# A minibinder against an Acidobacteriota methyltransferase

The binder covers a largely helical surface of a SAM-dependent methyltransferase from an Acidobacteriota bacterium, where aromatic and aliphatic side chains lie beside a short charged stretch. All structures and binding effects described here come from computation, not experiment.

Target sequence: MVTAFDAFYENPNYIQYKRLLFNYLLRKGIIERYLPDCGKPILDIGSGIAPMVPAGPRMFLSDMSVPGMRIMKTEGYLCSVLDIQHLGLRSGSFPTIVCSEVLEHIPQDELAITEMARVLAPGGRLIITVPLHRYYWSKDDDFVGHCRRYEPSELLTKLQGAGLEVRKVKPVGSIVERGLTLGSVLLFLTLNRGGNEWRSRPNKWFGAANRLTARALQIVAHLTPQALSSIGLFDCRKPDKN

Starting binder, 70 residues: MDKKIAKIIMKIIIKLLKKGIGSDSPVIFFLGMELFSIFKNSDDEEDRKDADELFELLKKHGYAYVALFY

Modelled complex:
């Protein structure tokens, strides 16, 4: 249960920090390259207040957080409070599903994968990101409630078992990304002492520095062998009907 | 680290965090998470209870900050 951070999901300064951080921008920037070729409607599962898809008609967000979905509705998204293990959505209703940094939190991740495969239209596309490799495990993973970091073959087997074809596995993270995240967590805990969090919006250079960092990390990820990638993108397709 | 010493340190950190002492310390945060890791699967039920309590105290004071990055 993580109700403490839900208290900040409607705080505009917290939202701004979240959306300007290099770790969010890195994933969003890579996922965005796939979206122009994706059919609509698009479902972004586990979006919280940091969606991977732009606002617009036929852009759907789902998350367990009521306050998160409330604020996202004001930003022009179609929102539902849903549990990924039982989406309650009609089979084959979404040509595109994005699921970024969700499955590592789900104890019964195969149930979630099966539900996404069911909701996905025939010929549809599923884009997933997850943290990779057990050797990157650190106390931050425990703290945020990760059940696992995936070995790539492990997730491939689970996706194929749900009837999905994996078209591409792409590195998103790297040892550099992993180190920057851990260092930034430490820095942020240090700087936000005394309960003054979220009183101020980020300064004007915060966004620029994080954008530059994310651009640099994309380059590093592109050069990173899969064995060393800290975050992976799995580009999946549901086979067409006969 | 000696498990007897680690157990004593864990109990001290729990007492400090309950009083709000060290709740904004990165050193206390990482040491607390190390102690949680040591005792979360201990054979001793008291150790597991202490580890769970430590974890909840650490979350109370730092979760929103850490969650920004995930």
């Amino acid at each position: 249960m993580v109700t403490a951070f839900d208290a900040f999901y409607e705080n505009p300064n917290y939202i701004q920090y979240k959306r300007l951080l290099f770790n969010y921008l890195l994933r969003k920037g890579i996922i965005e390259r796939y979206l122009p070729d994706c059919g609509k409607p698009i479902l972004d599962i586990g979006s919280g207040i940091a969606p991977m898809v732009p606002a617009g008609p036929r852009m759907f967000l789902s998350d367990m957080s009521v306050p998160g979905m409330r604020i996202m509705k004001t930003e022009g998204y179609l929102c539902s409070v849903l549990d990924i293990q039982h989406l309650g959505l009609r089979s084959g209703s979404f040509p595109t599903i994005v699921c970024s940094e969700v499955l590592e939190h789900i104890p019964q991740d195969e149930l979630a994968i099966t539900e996404m495969a069911r909701v996905l239209a025939p010929g549809g596309r599923l884009i997933i990101t997850v943290p990779l490799h057990r050797y990157y495990w650190s106390k931050d993973d425990d703290f945020v409630g990760h059940c696992r970091r995936y070995e790539p073959s492990e997730l491939l087997t689970k996706l194929q078992g749900a009837g999905l074809e994996v078209r591409k596995v792409k590195p998103v993270g790297s040892i550099v990304e992993r180190g920057l995240t851990l260092g930034s967590v430490l820095l942020f805990l240090t700087l936000n002492r005394g309960g003054n969090e979220w009183r101020s919006r980020p300064n004007k250079w915060f966004g620029a520095a994080n954008r530059l960092t994310a651009r640099a990390l994309q380059i590093v990820a592109h050069l990173t062998p899969q064995a060393l990638s800290s975050i992976g993108l799995f580009d999946c397709r549901k086979p067409d009907k006969n | 680290m000696d498990k007897k010493i680690a157990k004593i340190i864990m109990k001290i950190i729990i007492k400090l965090l309950k009083k709000g002492i060290g709740s904004d310390s990165p050193v206390i945060f990482f040491l607390g998470m190390e102690l949680f890791s040591i005792f979360k699967n201990s054979d001793d039920e008291e150790d597991r209870k202490d580890a769970d309590e430590l974890f909840e105290l650490l979350k109370k004071h730092g979760y929103a900050y850490v969650a920004l990055f995930y």

Each mutant is made from the reference, the best design so far, and compared with it. Changed residues always belong to the binder, and the partners they touch to the target.

## Helices 2 and 3 around target Lys139 and Phe143

We begin with Glu34Arg+Val66Ile. Glu34, in helix 2, forms a salt bridge with Lys139, while Val66, in helix 3, packs against Phe143, Val185 and Leu189. The pair is predicted to be damaging. No reliable pose emerges, so charge repulsion and crowding are both only possibilities.

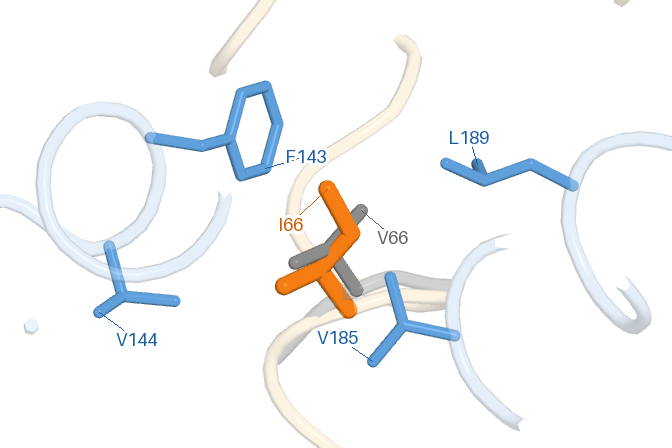
Val66Ile near target Phe143, Val144, Val185 and Leu189, with the old side chain gray, the new one orange and target residues blue. These views use one predicted model apiece and draw its polar contacts as dashes; some don't hold up in repeat predictions, and the text doesn't count them.

Glu34Trp alters the same partner of Lys139 on its own. This mutant is less likely to bind, by the model, and cannot be placed with confidence. Tryptophan cannot supply the salt bridge, a plausible cause.

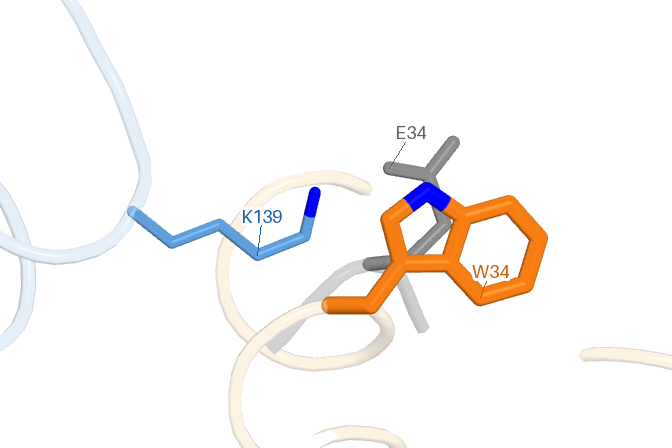
Glu34Trp beside target Lys139.

Leu58Arg replaces a helix 3 residue that only grazes Phe143. It is inferior by the score, again with an uncertain pose. So slight an original contact does not explain the result.

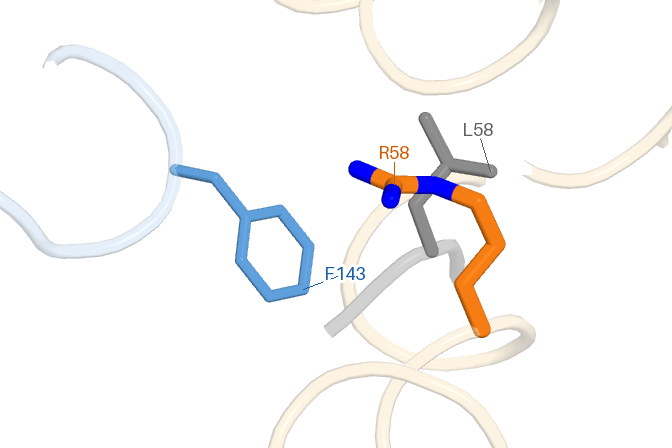
Leu58Arg beside target Phe143.

Phe30Tyr adds a hydroxyl to a helix 2 ring resting on Leu186. The change is expected to enhance affinity and enters the reference. Tyr30 keeps Leu186, reaches Lys139 and Leu189, and hydrogen-bonds to Asp140. Tyrosine probably suits this border between hydrophobic and charged surface.

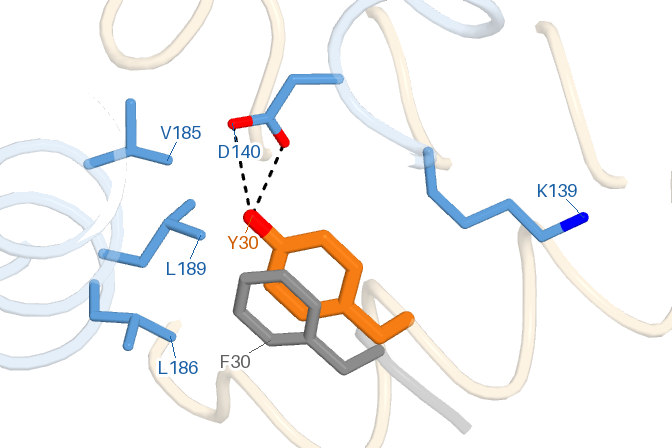
Phe30Tyr among target Lys139, Asp140, Val185, Leu186 and Leu189.

In Phe29Met+Leu68Lys, the old phenylalanine lies against Phe143 and Leu189, and the leucine sits among Tyr14, Tyr17, Lys18, Leu21, Phe188 and Trp198. The result is a large predicted loss, with no dependable pose. A charge in that mostly hydrophobic pocket could be costly, though the missing ring may matter too.

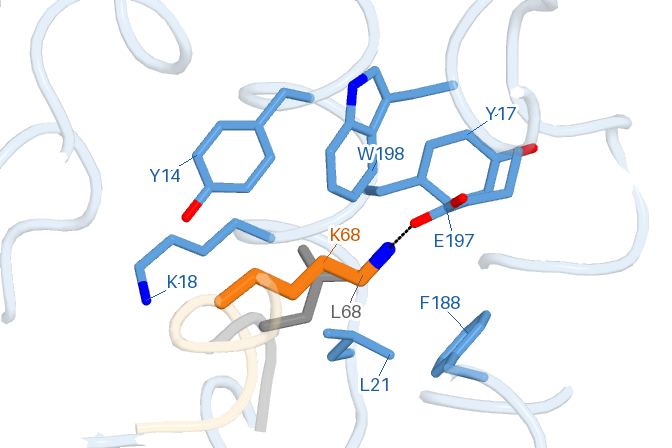
Leu68Lys with target Tyr14, Tyr17, Lys18, Leu21, Phe188, Glu197 and Trp198.

Ser37Asp changes a helix 2 serine that just brushes Lys139 and Asp142. It is predicted to be strongly advantageous and is carried forward. Asp37 makes a salt bridge with Lys139, which here seems to outweigh the nearby like charge of Asp142.

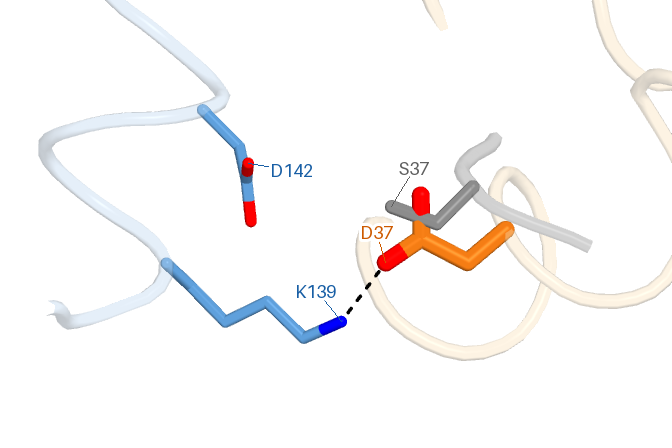
Ser37Asp with target Lys139 and Asp142.

## The hydrophobic face

Phe29Tyr+Ala64Val alters the ring on Phe143 and Leu189, along with an alanine that touches Phe8 and Tyr14 and bonds to the latter through the backbone. Affinity is expected to fall sharply. Tyr29 gains a hydrogen bond to Asp140 as binder Tyr30 loses its own, and Val64 reaches Trp198 but loses the backbone bond. The branched valine may fit poorly, but its effect is not isolated.

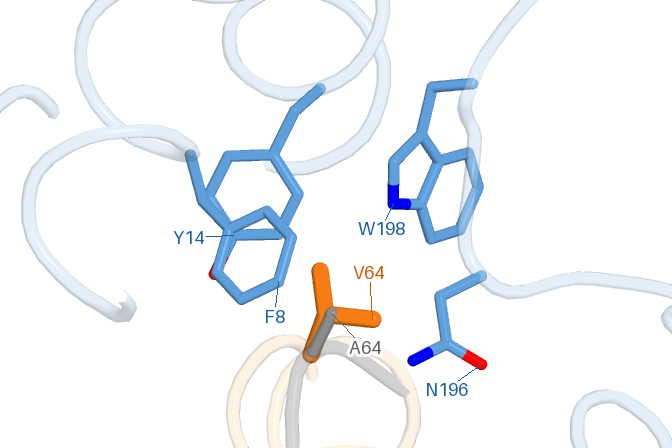
Ala64Val near target Phe8, Tyr14, Asn196 and Trp198.

Leu58Val+Phe69Asn combines the leucine skimming Phe143 with a ring packed against Leu21, Ser184, Val185 and Phe188. The mutant is far inferior by the score. Val58 packs on Phe143, and Asn69 hydrogen-bonds to Asn23 and Ser184 but leaves Leu21 and Phe188. The new bonds probably cannot repay the lost aromatic packing.

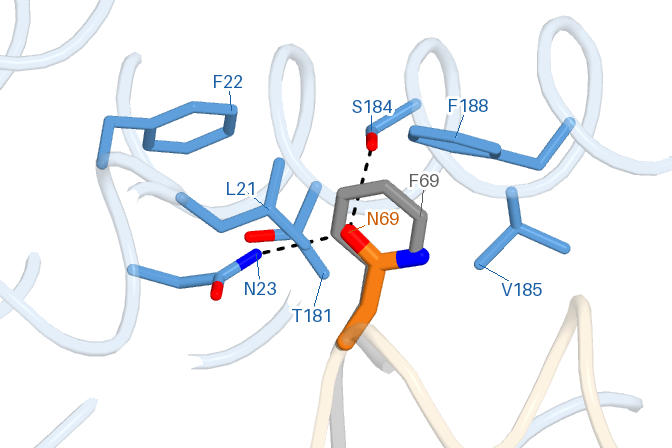
Phe69Asn with target Leu21, Asn23, Ser184, Val185 and Phe188.

Phe29Tyr+Gly62Phe changes two residues facing Phe143 and Leu189, with the helix 3 glycine scarcely reaching either. This is a predicted gain, and both changes are kept. Phe62 packs against both residues, while Tyr29 again takes over the Asp140 bond from Tyr30. Since Tyr29 also appeared in a much poorer mutant, its partner change likely matters, and Phe62 plausibly fills empty space.

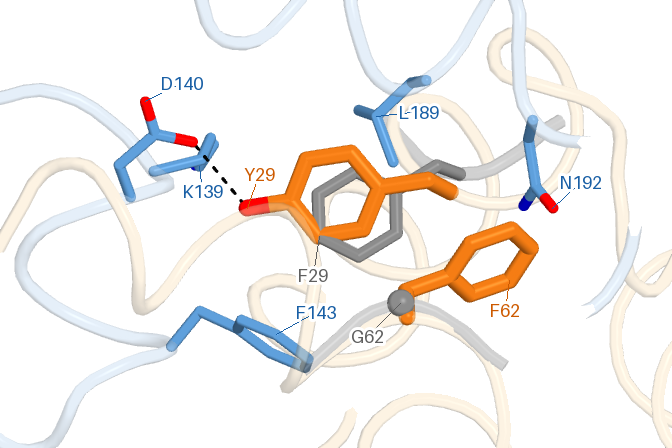
Phe29Tyr+Gly62Phe around target Lys139, Asp140, Phe143 and Leu189.

## The loop contact and the charged edge

Asp24Glu+Phe36Trp takes a loop aspartate lying against Asn192 and a helix 2 ring with no steady target contact. By the model, the mutant is more likely to bind, and it becomes the reference. Glu24 extends along Asn192 and Arg193 and hydrogen-bonds to the Gly194 backbone, while Trp36 reaches Asp142. Greater reach may help at either site.

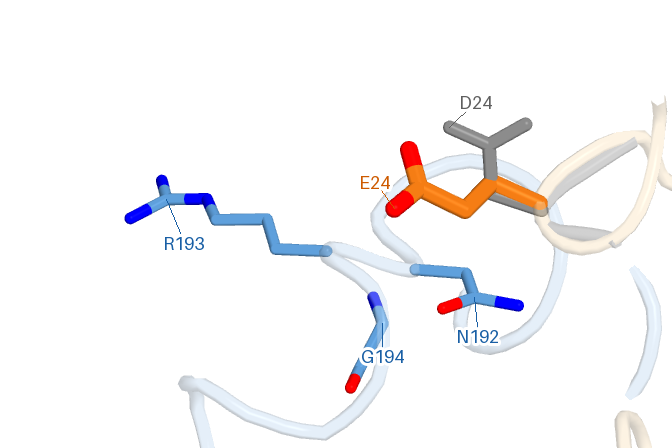
Asp24Glu beside target Asn192, Arg193 and Gly194.

Glu34Arg+Lys59Gln changes the glutamate bridged to Lys139 and a helix 3 lysine resting on Phe143. It is expected to reduce affinity. Gln59 preserves its packing, but Arg34 hardly meets Lys139. Trading an ion pair for like charges is the likelier cause.

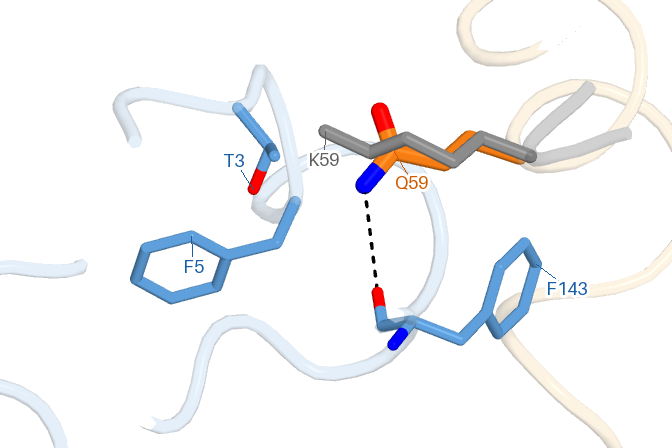
Lys59Gln near target Thr3, Phe5 and Phe143.

Asp37Ser reverts the aspartate that packs and pairs with Lys139. It is predicted to be tolerated, with essentially no difference, so Asp37 stays. Ser37 still touches Lys139 without the salt bridge. That bridge apparently matters less in this reference than when it was introduced.

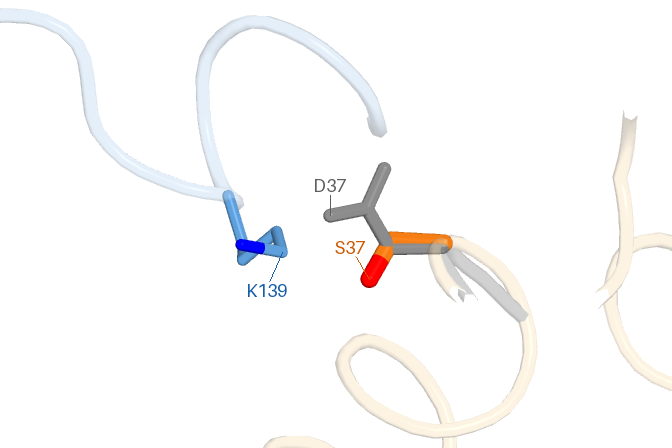
Asp37Ser beside target Lys139.

## The middle of helix 2 and the C-terminal pockets

Met33Phe+Leu68Arg replaces a methionine spanning Lys139 and Phe143, and the leucine in the pocket by Tyr14 and Trp198. The model makes binding far less likely and finds no convincing pose. A charge at 68 is again suspect, although a rigid ring at 33 could also interfere.

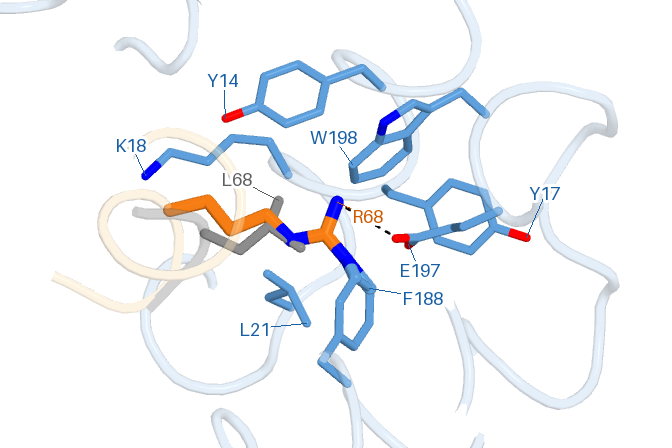
Leu68Arg with target Tyr14, Tyr17, Lys18, Leu21, Phe188, Glu197 and Trp198.

In Tyr30Phe+Asp37Met, the tyrosine starts against Leu186 and Leu189, and the aspartate is bridged to Lys139. A predicted loss follows. Phe30 holds both leucines, while Met37 leaves Lys139 for Asp142. Serine was tolerated at 37, so the lost bridge alone is an unlikely explanation; methionine's bulk or the missing hydroxyl at 30 may contribute.

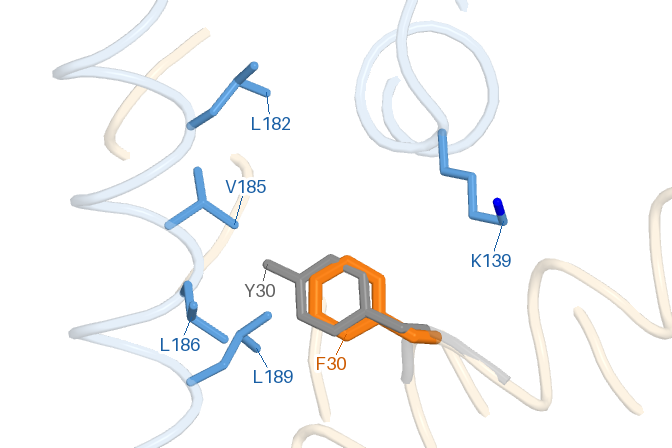
Tyr30Phe with target Lys139, Leu182, Val185, Leu186 and Leu189.

Met33Pro+Glu34Leu changes neighbors that both meet Lys139, the methionine also touching Phe143. The combination is predicted to be severely damaging. Pro33 retains both contacts, but Leu34 makes no lasting one. Proline probably strains helix 2, on top of the lost salt bridge.

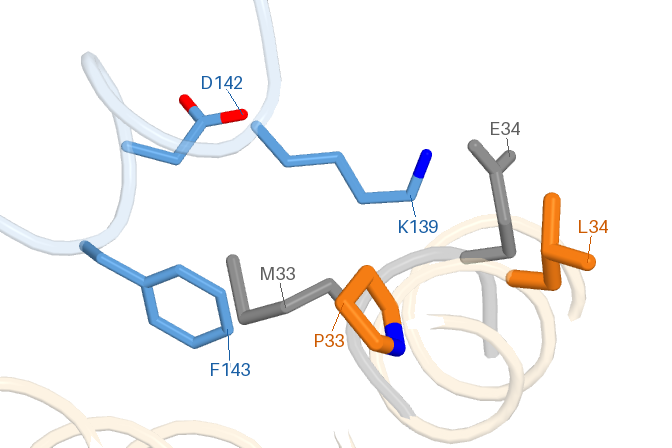
Met33Pro+Glu34Leu near target Lys139, Asp142 and Phe143.

Tyr63Phe+Leu68Lys alters a ring against Phe5, Phe143 and Val144, together with the pocket leucine. By the score it is greatly inferior. Phe63 keeps its partners and adds Ala4, whereas Lys68 stays in the pocket but loses packing on Tyr17 and Lys18. Burying a charge would fit every variant at 68, though none was tested alone.

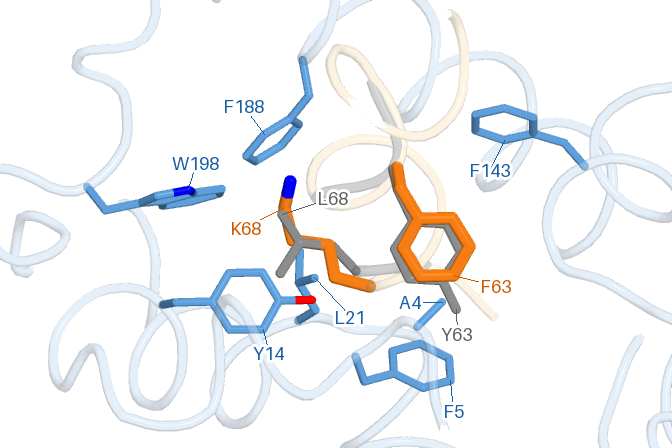
Tyr63Phe+Leu68Lys with target Phe5, Tyr14, Leu21, Phe143, Phe188 and Trp198.

Phe55Val+Tyr63Leu replaces two helix 3 rings that flank Phe143, the tyrosine also meeting Phe5 and Val144. Reduced affinity is expected. Val55 all but loses Phe143, and Leu63 exchanges Phe5 for Phe8. The smaller side chains likely cover this aromatic patch less well.

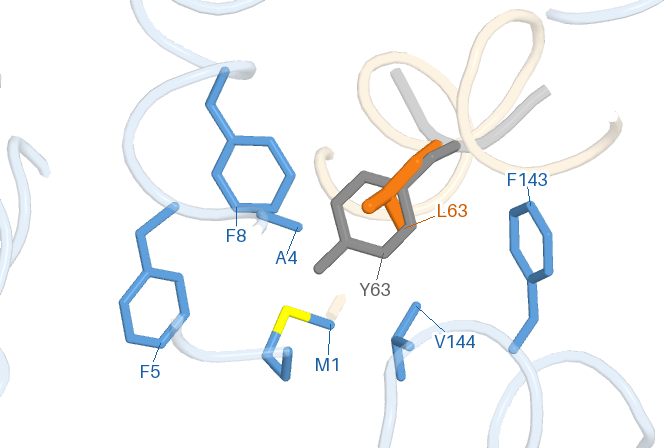
Tyr63Leu near target Phe5, Phe8, Phe143 and Val144.

In Ser23Glu+Tyr70Val, the loop serine makes a backbone hydrogen bond with Asn192, while the terminal tyrosine bonds to Asp140 and Arg178 and packs on Val144 and Thr181. The predicted loss is large. Glu23 has no stable contact, and Val70 keeps only packing on Asp140 and Val144. Hydrogen bonds vanish at both sites, so either could be responsible.

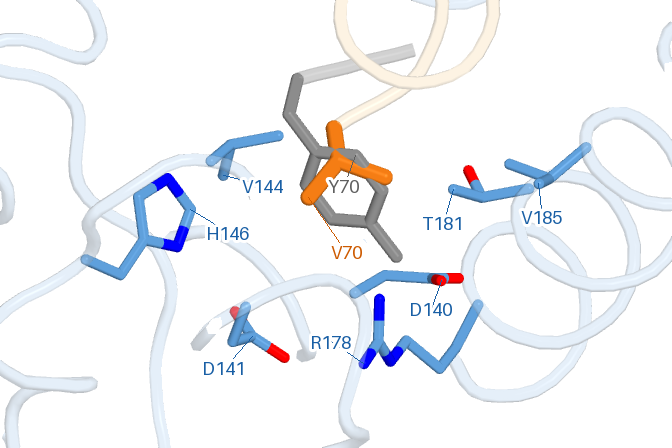
Tyr70Val with target Asp140, Val144, Arg178 and Thr181.

## The complex as a whole

The best design carries Asp24Glu+Phe29Tyr+Phe30Tyr+Phe36Trp+Ser37Asp+Gly62Phe. It is far superior to the start by the score, and its interface is predicted with confidence.

Final binder: MDKKIAKIIMKIIIKLLKKGIGSESPVIYYLGMELWDIFKNSDDEEDRKDADELFELLKKHFYAYVALFY

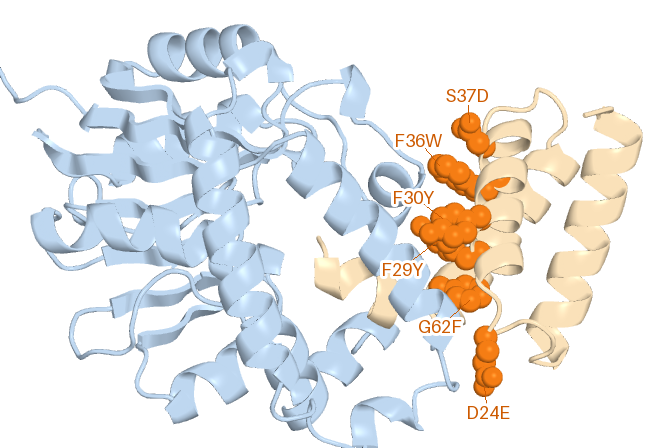
The final complex, with the target pale blue, the binder pale orange and side chains that differ from the start as orange spheres.

The predictions favor broad hydrophobic cover of target Phe143 and Leu189, supplied by binder Tyr29, Phe62 and Val66, with Met33, Phe55 and Tyr63 also on Phe143 and Tyr30 on Leu186 and Leu189. At the binder's C-terminus they favor leucine at 68, an aromatic ring at 69, and a tyrosine at 70 that can reach target Asp140 and Arg178. Much of this evidence comes from paired changes, so individual contributions remain uncertain.

Around the edge, the predictions favor glutamate at 34 facing target Lys139, aspartate or serine at 37, and a tyrosine hydroxyl near target Asp140. Glu24 and Trp36 together extend the footprint. They argue against positive charge at 34, 58 or 68, proline within helix 2, and smaller replacements for the rings at 55, 63, 69 and 70.